# Mutations in a minibinder against Methanohalophilus CutA1

Target, the divalent ion tolerance protein CutA1: MEFIIVYITTSDTVEARNIASELVSQGLVACVNMYPIRSVFMWEGEVNEDDEVVLFAKTTKNNFEPIRKLVRSIHSYELPAIVSWNIEGDSEFLEWISTSVSH

Starting binder, 81 residues: GESPEEERARGIKIVFQKFNEVKRAHKRFRAKNTPETRRELREAIAELREAIRENGHLMEPEFLEEIKQMAQEIIDDFRNN

The predicted pose of the binder on its target:
């Protein structure tokens, strides 16, 4: 079983909480950490700077695609960052993640 | 047709999209207070109100109220400047 963190950027705290709530309530993630961030990016030929809120969701790799679909369906951005990476961790914590995500 | 779940998701997305437009228009207004930036902000606020009227029932009440509170702060700032 592979464990992952899914990284999702959002426009503000309310959107972040909405997405996190949907992910947890549907059993797709064990938990979500939310962090305020300052982002710099190129958009339409100009350098833009904005305040965002990033989500770090702890789950299993098999949940990535369902998470991606759900997030894309409710996310305000045309192209939100939805990326993941594999993690290692304390075995009891990883077991908790596994038992927290259903099906 | 569109499933009820798809309809709900689209409605939620629209509210957040319109709120983002209000925030963006507010930043432009704060950066440069002109008739154009004032008009853009007024229009964005009106569109958000319509989006909430049409789709707000699809959202968790808590999140909807938070959007309304943040939007009201922008409206108050607009009135005072």
């Amino acid at each position: 079983m592979e464990f992952i963190i899914v990284y999702i950027t959002t426009s503000d705290t309310v959107e972040a909480r909405n997405i996190a709530s949907e992910l947890v309530s549907q059993g797709l993630v064990a938990c979500v950490n939310m962090y305020p961030i300052r982002s710099v990016f190129m958009w339409e030929g100009e350098v833009n700077e904005d305040d965002e809120v990033v989500l770090f969701a702890k789950t299993t790799k098999n949940n990535f695609e369902p998470i991606r679909k759900l997030v894309r369906s409710i996310h305000s951005y045309e192209l939100p960052a939805i990326v993941s990476w594999n993690i290692e961790g304390d075995s009891e914590f990883l077991e908790w993640i596994s038992t927290s995500v259903s099906h | 047709g569109e499933s009820p779940e798809e309809e709900r998701a689209r409605g939620i997305k629209i509210v957040f999209q319109k709120f983002n437009e209000v925030k963006r228009a507010h930043k432009r207004f704060r950066a440069k207070n002109t008739p154009e930036t004032r008009r853009e902000l007024r229009e964005a606020i009106a569109e958000l109100r319509e989006a909430i009227r049409e789709n707000g029932h699809l959202m968790e009440p808590e999140f909807l109220e938070e959007i309304k509170q943040m939007a009201q702060e922008i409206i108050d700032d607009f009135r005072n400047n």

The site combines a helical face of the target, carrying V14, E15, R17, N18, S21 and E22, with loop residues S11 and D12, the segment from R72 to S76, and a strand at D50. Binder helix 1 runs across the site, while helix 3 lies against target V14, R17, N18 and S21.

All structures and binding effects described here are computed, and however plausible, none has been measured. Each variant is made from and compared with the baseline, the best design up to that point.

## A9→R

Binder A9, in helix 1, rests against target S73. Replacing it with arginine leaves predicted binding about the same, and A9 stays. R9 forms a salt bridge with target E22 and touches L70 and I74, but binder E5 now sits close to E22. Repulsion between these acids may offset the new contacts.

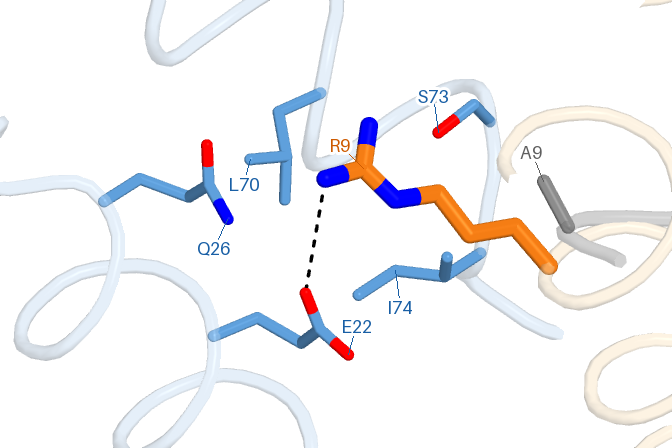
A9→R, with the old side chain in gray, the new one in orange, and target E22, Q26, L70, S73 and I74 in blue. Here and below, any dashes link polar atoms that lie close in one sampled model; the text counts only contacts that most of the models share.

## K13→L

Binder K13, in helix 1, hydrogen-bonds to the backbone of target R72 and lies against I74 and H75. With leucine, predicted affinity decreases sharply, and the mutation is dropped. The variant has no reliably modelled binding position. A short, branched hydrocarbon cannot donate a hydrogen bond to the end of the target helix, which may account for the loss.

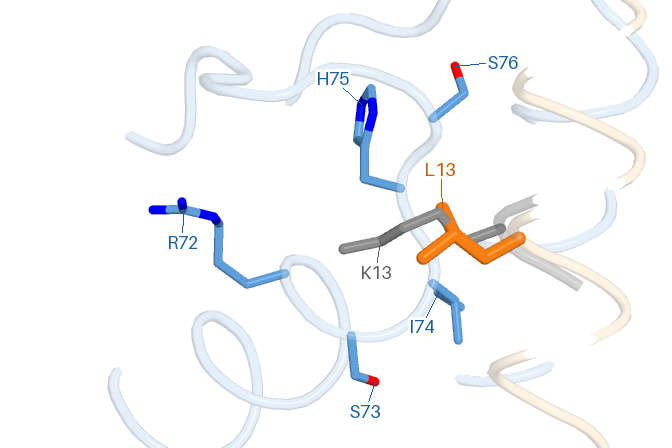
K13→L beside target R72, S73, I74, H75 and S76.

## M70→R

In helix 3, binder M70 touches target V14. Arginine is predicted to improve binding greatly, and this variant becomes the baseline. R70 forms a salt bridge with target D12, so charge pairing with this acidic loop is a likely reason. Elsewhere, binder I12 gains contact with target I74, while binder K23 loses its hydrogen bond to the backbone of target S11.

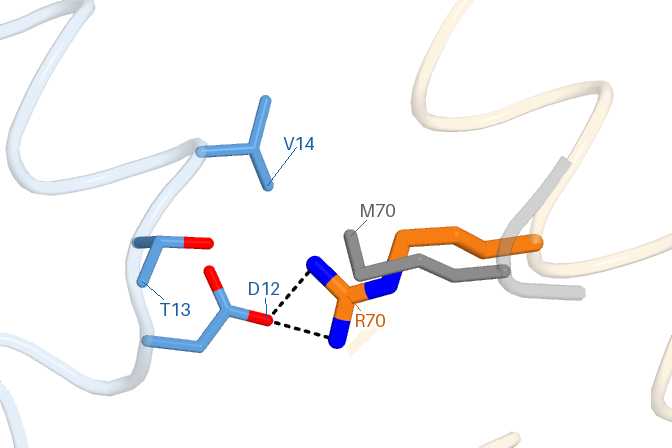
M70→R near target D12, T13 and V14.

## I14→T

Binder I14 lies in helix 1 and makes no persistent contact with the target. The predicted effect of threonine is neutral, so I14 is retained. T14 also stays clear of the target, which probably explains why a smaller, more polar side chain is tolerated.

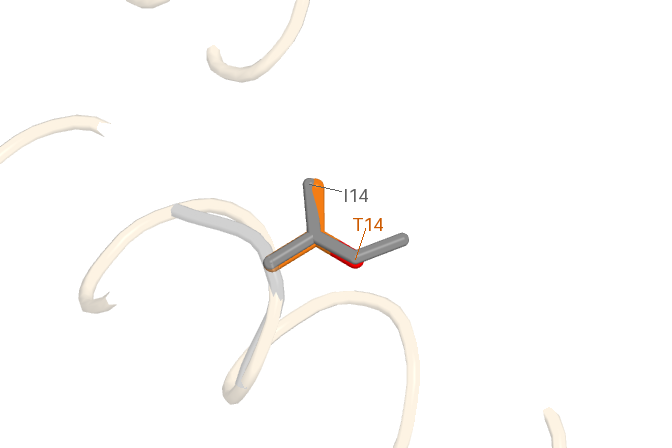
I14→T, with no target residue near enough to show.

## R70→Y

Tyrosine replaces binder R70, the salt-bridge partner of target D12. Predicted binding is much weaker, and the baseline keeps arginine. Y70 finds no lasting contact with the target. Like methionine, it is uncharged, which supports the inference that this position benefits from a positive charge more than from bulk.

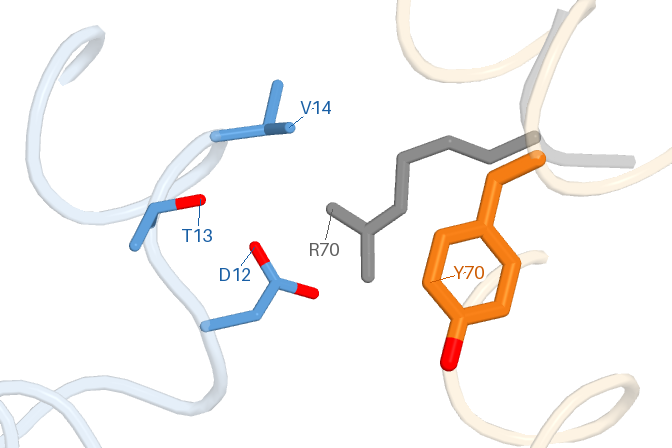
R70→Y near target D12, T13 and V14.

## I12→V, E66→M and R70→Y

In the baseline, binder I12 in helix 1 touches target I74. In helix 3, E66 lies against target V14 and pairs with R17, while binder R70 pairs with target D12. Together, the mutations are expected to hurt binding severely, and none is kept.

V12 only grazes target N18, M66 contacts target V14 and R17, and Y70 contacts V14. Nonpolar contact seems a poor substitute for the salt bridges. However, R70→Y is very unfavorable alone, so the effects of the other mutations remain unknown.

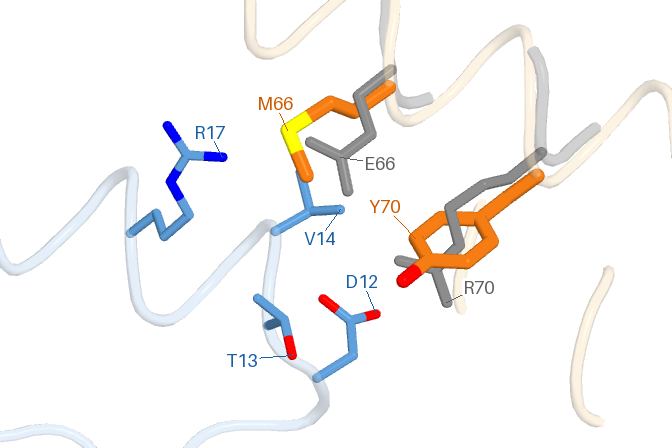
E66→M and R70→Y with target D12, T13, V14 and R17.

## F19→H, N20→L and L58→Y

In helix 1, binder F19 touches target V14, and binder N20 hydrogen-bonds to target S11 and S76. Binder L58, in helix 2, has no regular target contact. The predicted effect of the combination is positive, and all three mutations enter the baseline.

H19 hydrogen-bonds to target D12, L20 settles against target S76 and Y77, and Y58 remains outside the interface. Binder K23 and K27 also gain hydrogen bonds to the target backbone, at S11 and E49 respectively. A better polar fit along this part of helix 1 may be responsible, but this variant cannot assign the gain to any one mutation.

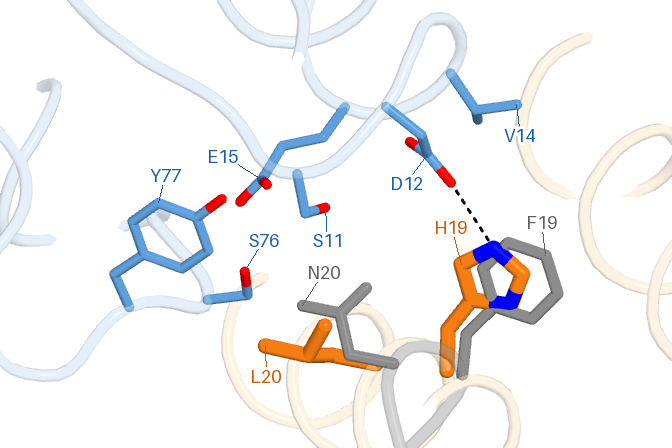
N20→L and F19→H among target S11, D12, V14, E15, S76 and Y77.

## E5→F, L20→M and E66→L

Binder E5, early in helix 1, has no stable target contact. Binder L20 touches target S76 and Y77, and binder E66 contacts target V14 and pairs with R17. Predicted affinity decreases greatly with these mutations, leaving the baseline as it is.

F5 merely brushes target Q26 and L70, M20 keeps the partners of leucine, and L66 retains only target V14. The hydrogen bonds from binder H19 to target D12 and from binder K27 to target E49 disappear. Losing the R17 salt bridge is a plausible contributor, although it is not tested separately.

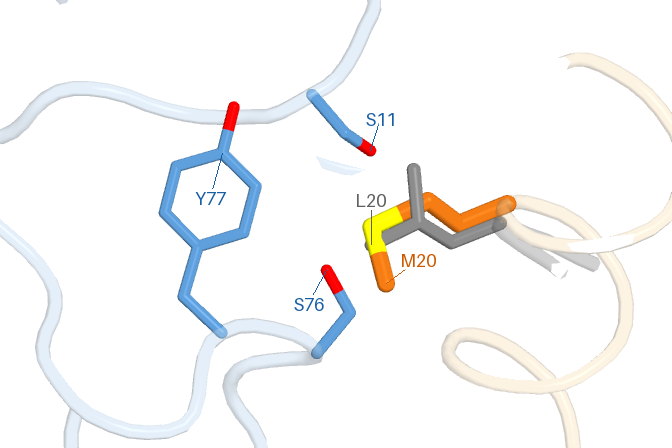
L20→M beside target S11, S76 and Y77.

## K13→R

Binder K13 bonds to the backbone of target R72 and lies along S73, I74 and H75. Arginine makes little difference to predicted affinity, and lysine stays. R13 lies along the same residues and shifts the hydrogen bond to the backbone of target S73. Either long, positively charged donor appears to suit this helix end.

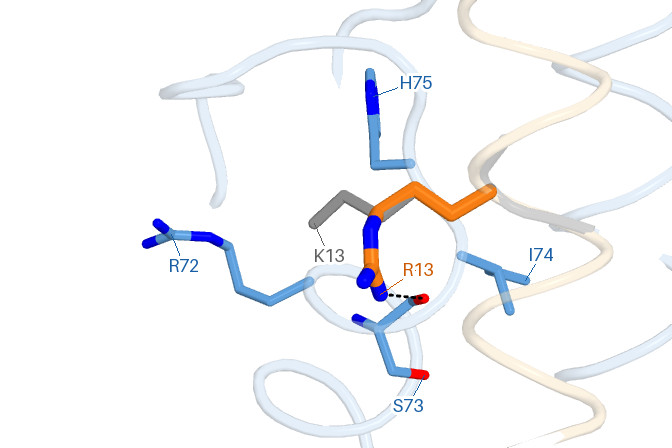
K13→R against target R72, S73, I74 and H75.

## L20→N

This mutation returns binder L20, which touches target S76 and Y77, to the original asparagine. Predicted binding is essentially unchanged, and L20 remains in the baseline.

N20 again hydrogen-bonds to target S11 and S76. Binder Q17 gains a bond to the backbone of S76, while binder K27 loses its bond to target E49. Polar bonding and nonpolar packing seem interchangeable here, suggesting that the earlier gain owes more to F19→H, L58→Y or both.

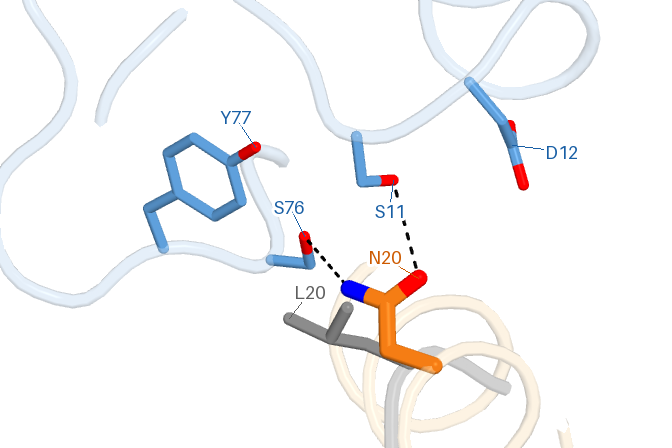
L20→N with target S11, D12, S76 and Y77.

## Q17→M

Binder Q17, in helix 1, leans on target S76. Methionine is expected neither to help nor to hurt, and it is not adopted. M17 touches the same serine, and binder K13 gains a hydrogen bond to the backbone of target H75. The glutamine amide appears dispensable when a side chain of similar length takes its place.

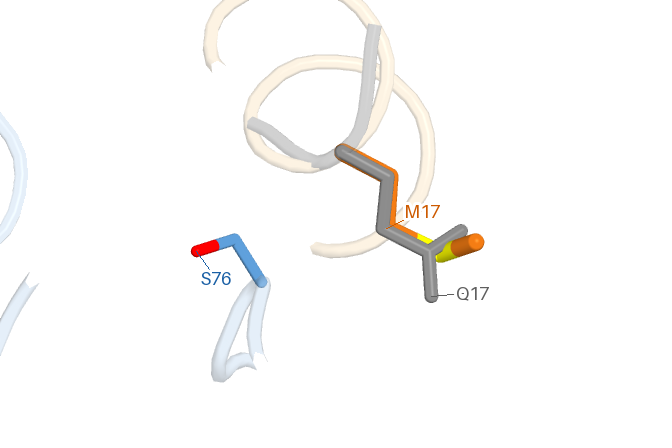
Q17→M next to target S76.

## R8→K

Near the start of helix 1, binder R8 forms a salt bridge with target E22. Lysine is predicted to impair binding, so R8 is kept. K8 preserves the charge but holds no consistent contact with the target. The longer reach and broad guanidinium group of arginine are probably needed to engage E22 from here.

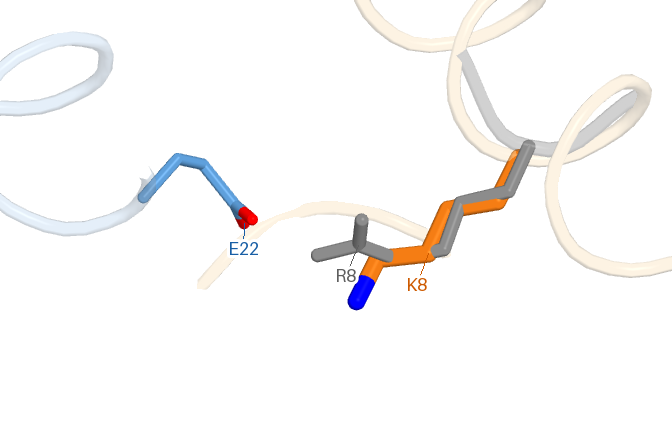
R8→K near target E22.

## A9→S

Serine adds a hydroxyl to binder A9, which sits against target S73. Predicted affinity stays level, and the baseline retains alanine. S9 keeps the same contact without gaining a hydrogen bond. Since arginine is also tolerated, this position seems to place few demands on its side chain.

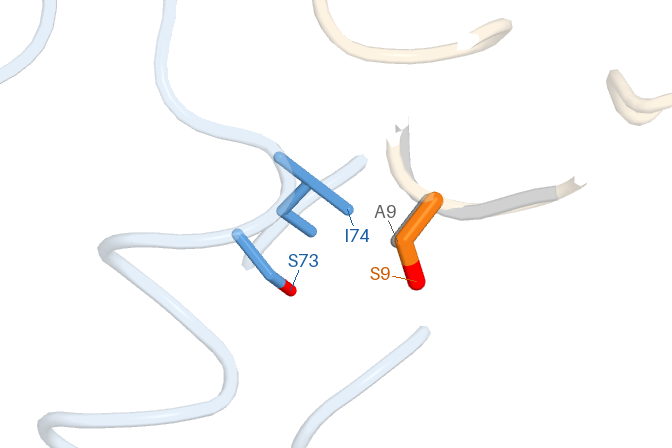
A9→S beside target S73 and I74.

## K13→M

Methionine replaces binder K13, which bonds to the backbone of target R72 and contacts S73, I74 and H75. The predicted effect is negative, and K13 stays. M13 still touches target S73 and I74 but loses H75 and the hydrogen bond. Taken with leucine and arginine, this suggests that a long, flexible chain does part of the job and a charged donor does the rest.

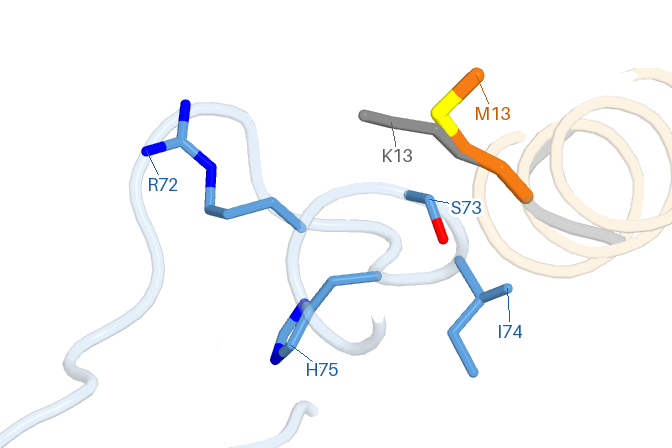
K13→M against target R72, S73, I74 and H75.

## E62→W

Binder E62, in helix 3, forms a salt bridge with target R17. With tryptophan, predicted binding is far weaker, and the mutation is discarded. W62 lies against R17 but offers it no opposite charge. The aromatic contact apparently cannot replace the ion pair.

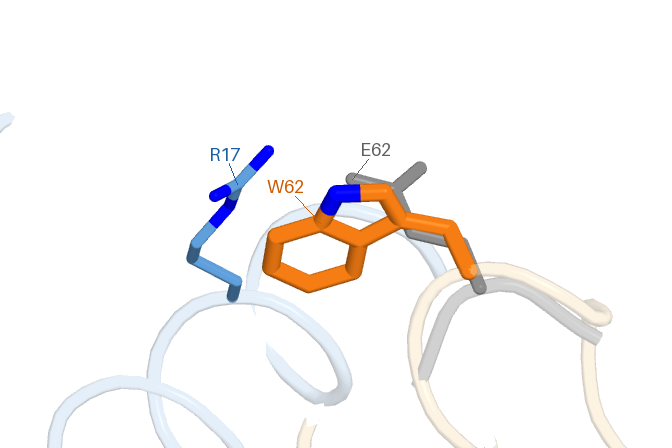
E62→W beside target R17.

## T34→S

Binder T34 sits in a loop and has no sustained target contact. Serine has no appreciable predicted effect and is not carried forward. S34 does not engage the target either, as seems reasonable for a conservative mutation outside the interface.

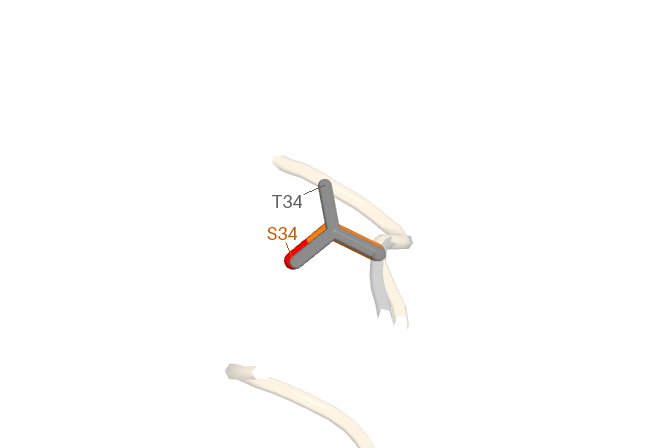
T34→S, with no target residue within drawing distance.

## F16→H

Binder F16, in the middle of helix 1, rests on target V14, E15 and N18. Predicted affinity increases with histidine, and the variant becomes the baseline. H16 keeps those contacts and adds a hydrogen bond to N18, although binder H19 loses its bond to target D12. A ring that can both pack and hydrogen-bond probably suits this partly polar patch better than a phenyl ring does.

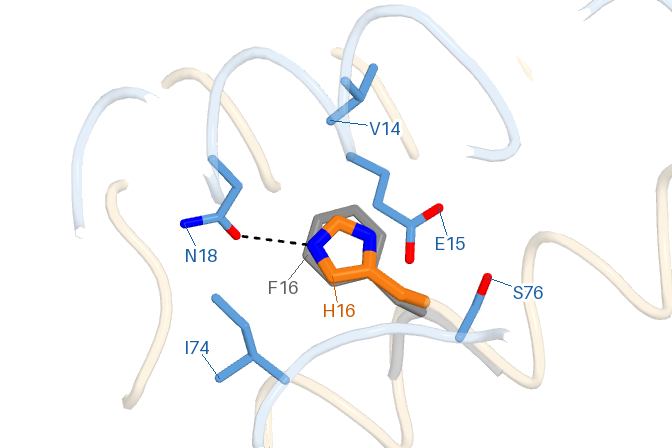
F16→H among target V14, E15, N18, I74 and S76.

## L20→R, F63→L and I67→V

Binder L20 now touches target S11, S76 and Y77. In helix 3, binder F63 covers target R17, N18 and S21, and binder I67 touches target V14. This combination is predicted to impair binding and is not kept.

R20 retains target S11 and Y77 but loses S76. L63 exchanges target S21 for V14, and V67 still touches V14. The smaller helix 3 side chains may fill the interface less well, or arginine may fit poorly at position 20; the variant does not distinguish these possibilities.

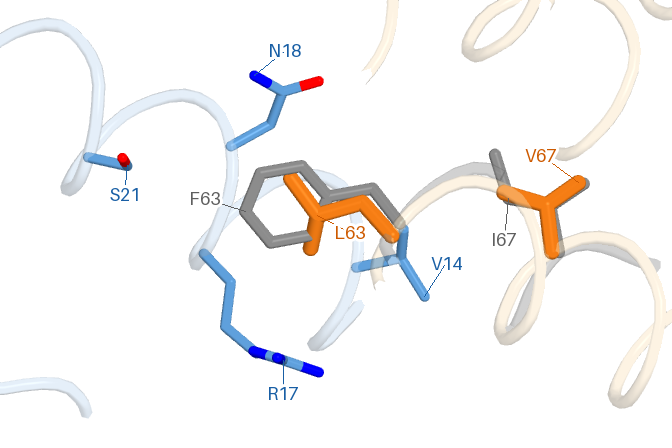
F63→L and I67→V facing target V14, R17, N18 and S21.

## Final design: F16→H, F19→H, N20→L, L58→Y and M70→R

The best design overall: GESPEEERARGIKIVHQKHLEVKRAHKRFRAKNTPETRRELREAIAELREAIRENGHYMEPEFLEEIKQRAQEIIDDFRNN

Its predicted binding is much stronger than that of the starting binder, and its interface is modelled with confidence.

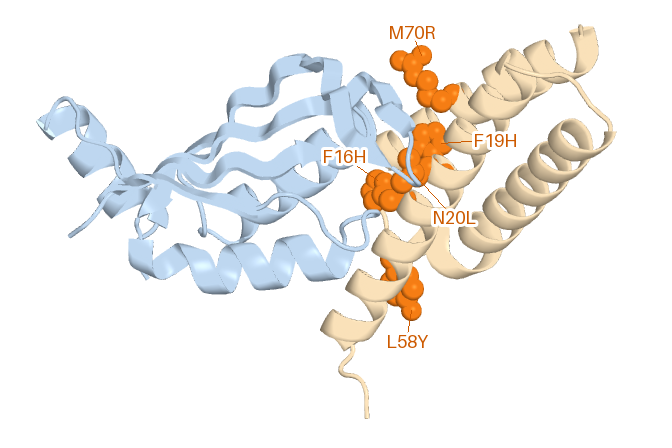
The final complex, with the target in pale blue, the binder in pale orange, and side chains that differ from the start as orange spheres.

## What the predictions favor

Along binder helix 1, the predictions favor side chains that reach polar partners: arginine at 8 for target E22, lysine or arginine at 13 for the target backbone at R72 or S73, and histidine at 16 for target N18. Binder I12, K23 and K27 extend the interface to target I74, S11 and D12, and E49 respectively, though none is tested alone. Positions 9, 14, 17 and 34 tolerate the substitutions tried, and position 20 accepts leucine or asparagine.

On helix 3, they favor glutamate at 62, and probably at 66, for target R17, and arginine at 70 for target D12. Neither E62 nor R70 shows a persistent contact in the final model, so their case rests on the single mutations. Binder F63 and I67 supply nonpolar packing on the target helix, with only indirect evidence for preserving their size.

The predictions argue against exchanging a salt bridge for hydrophobic or aromatic bulk, removing the charged donor at 13, and assuming that lysine can stand in for arginine at 8.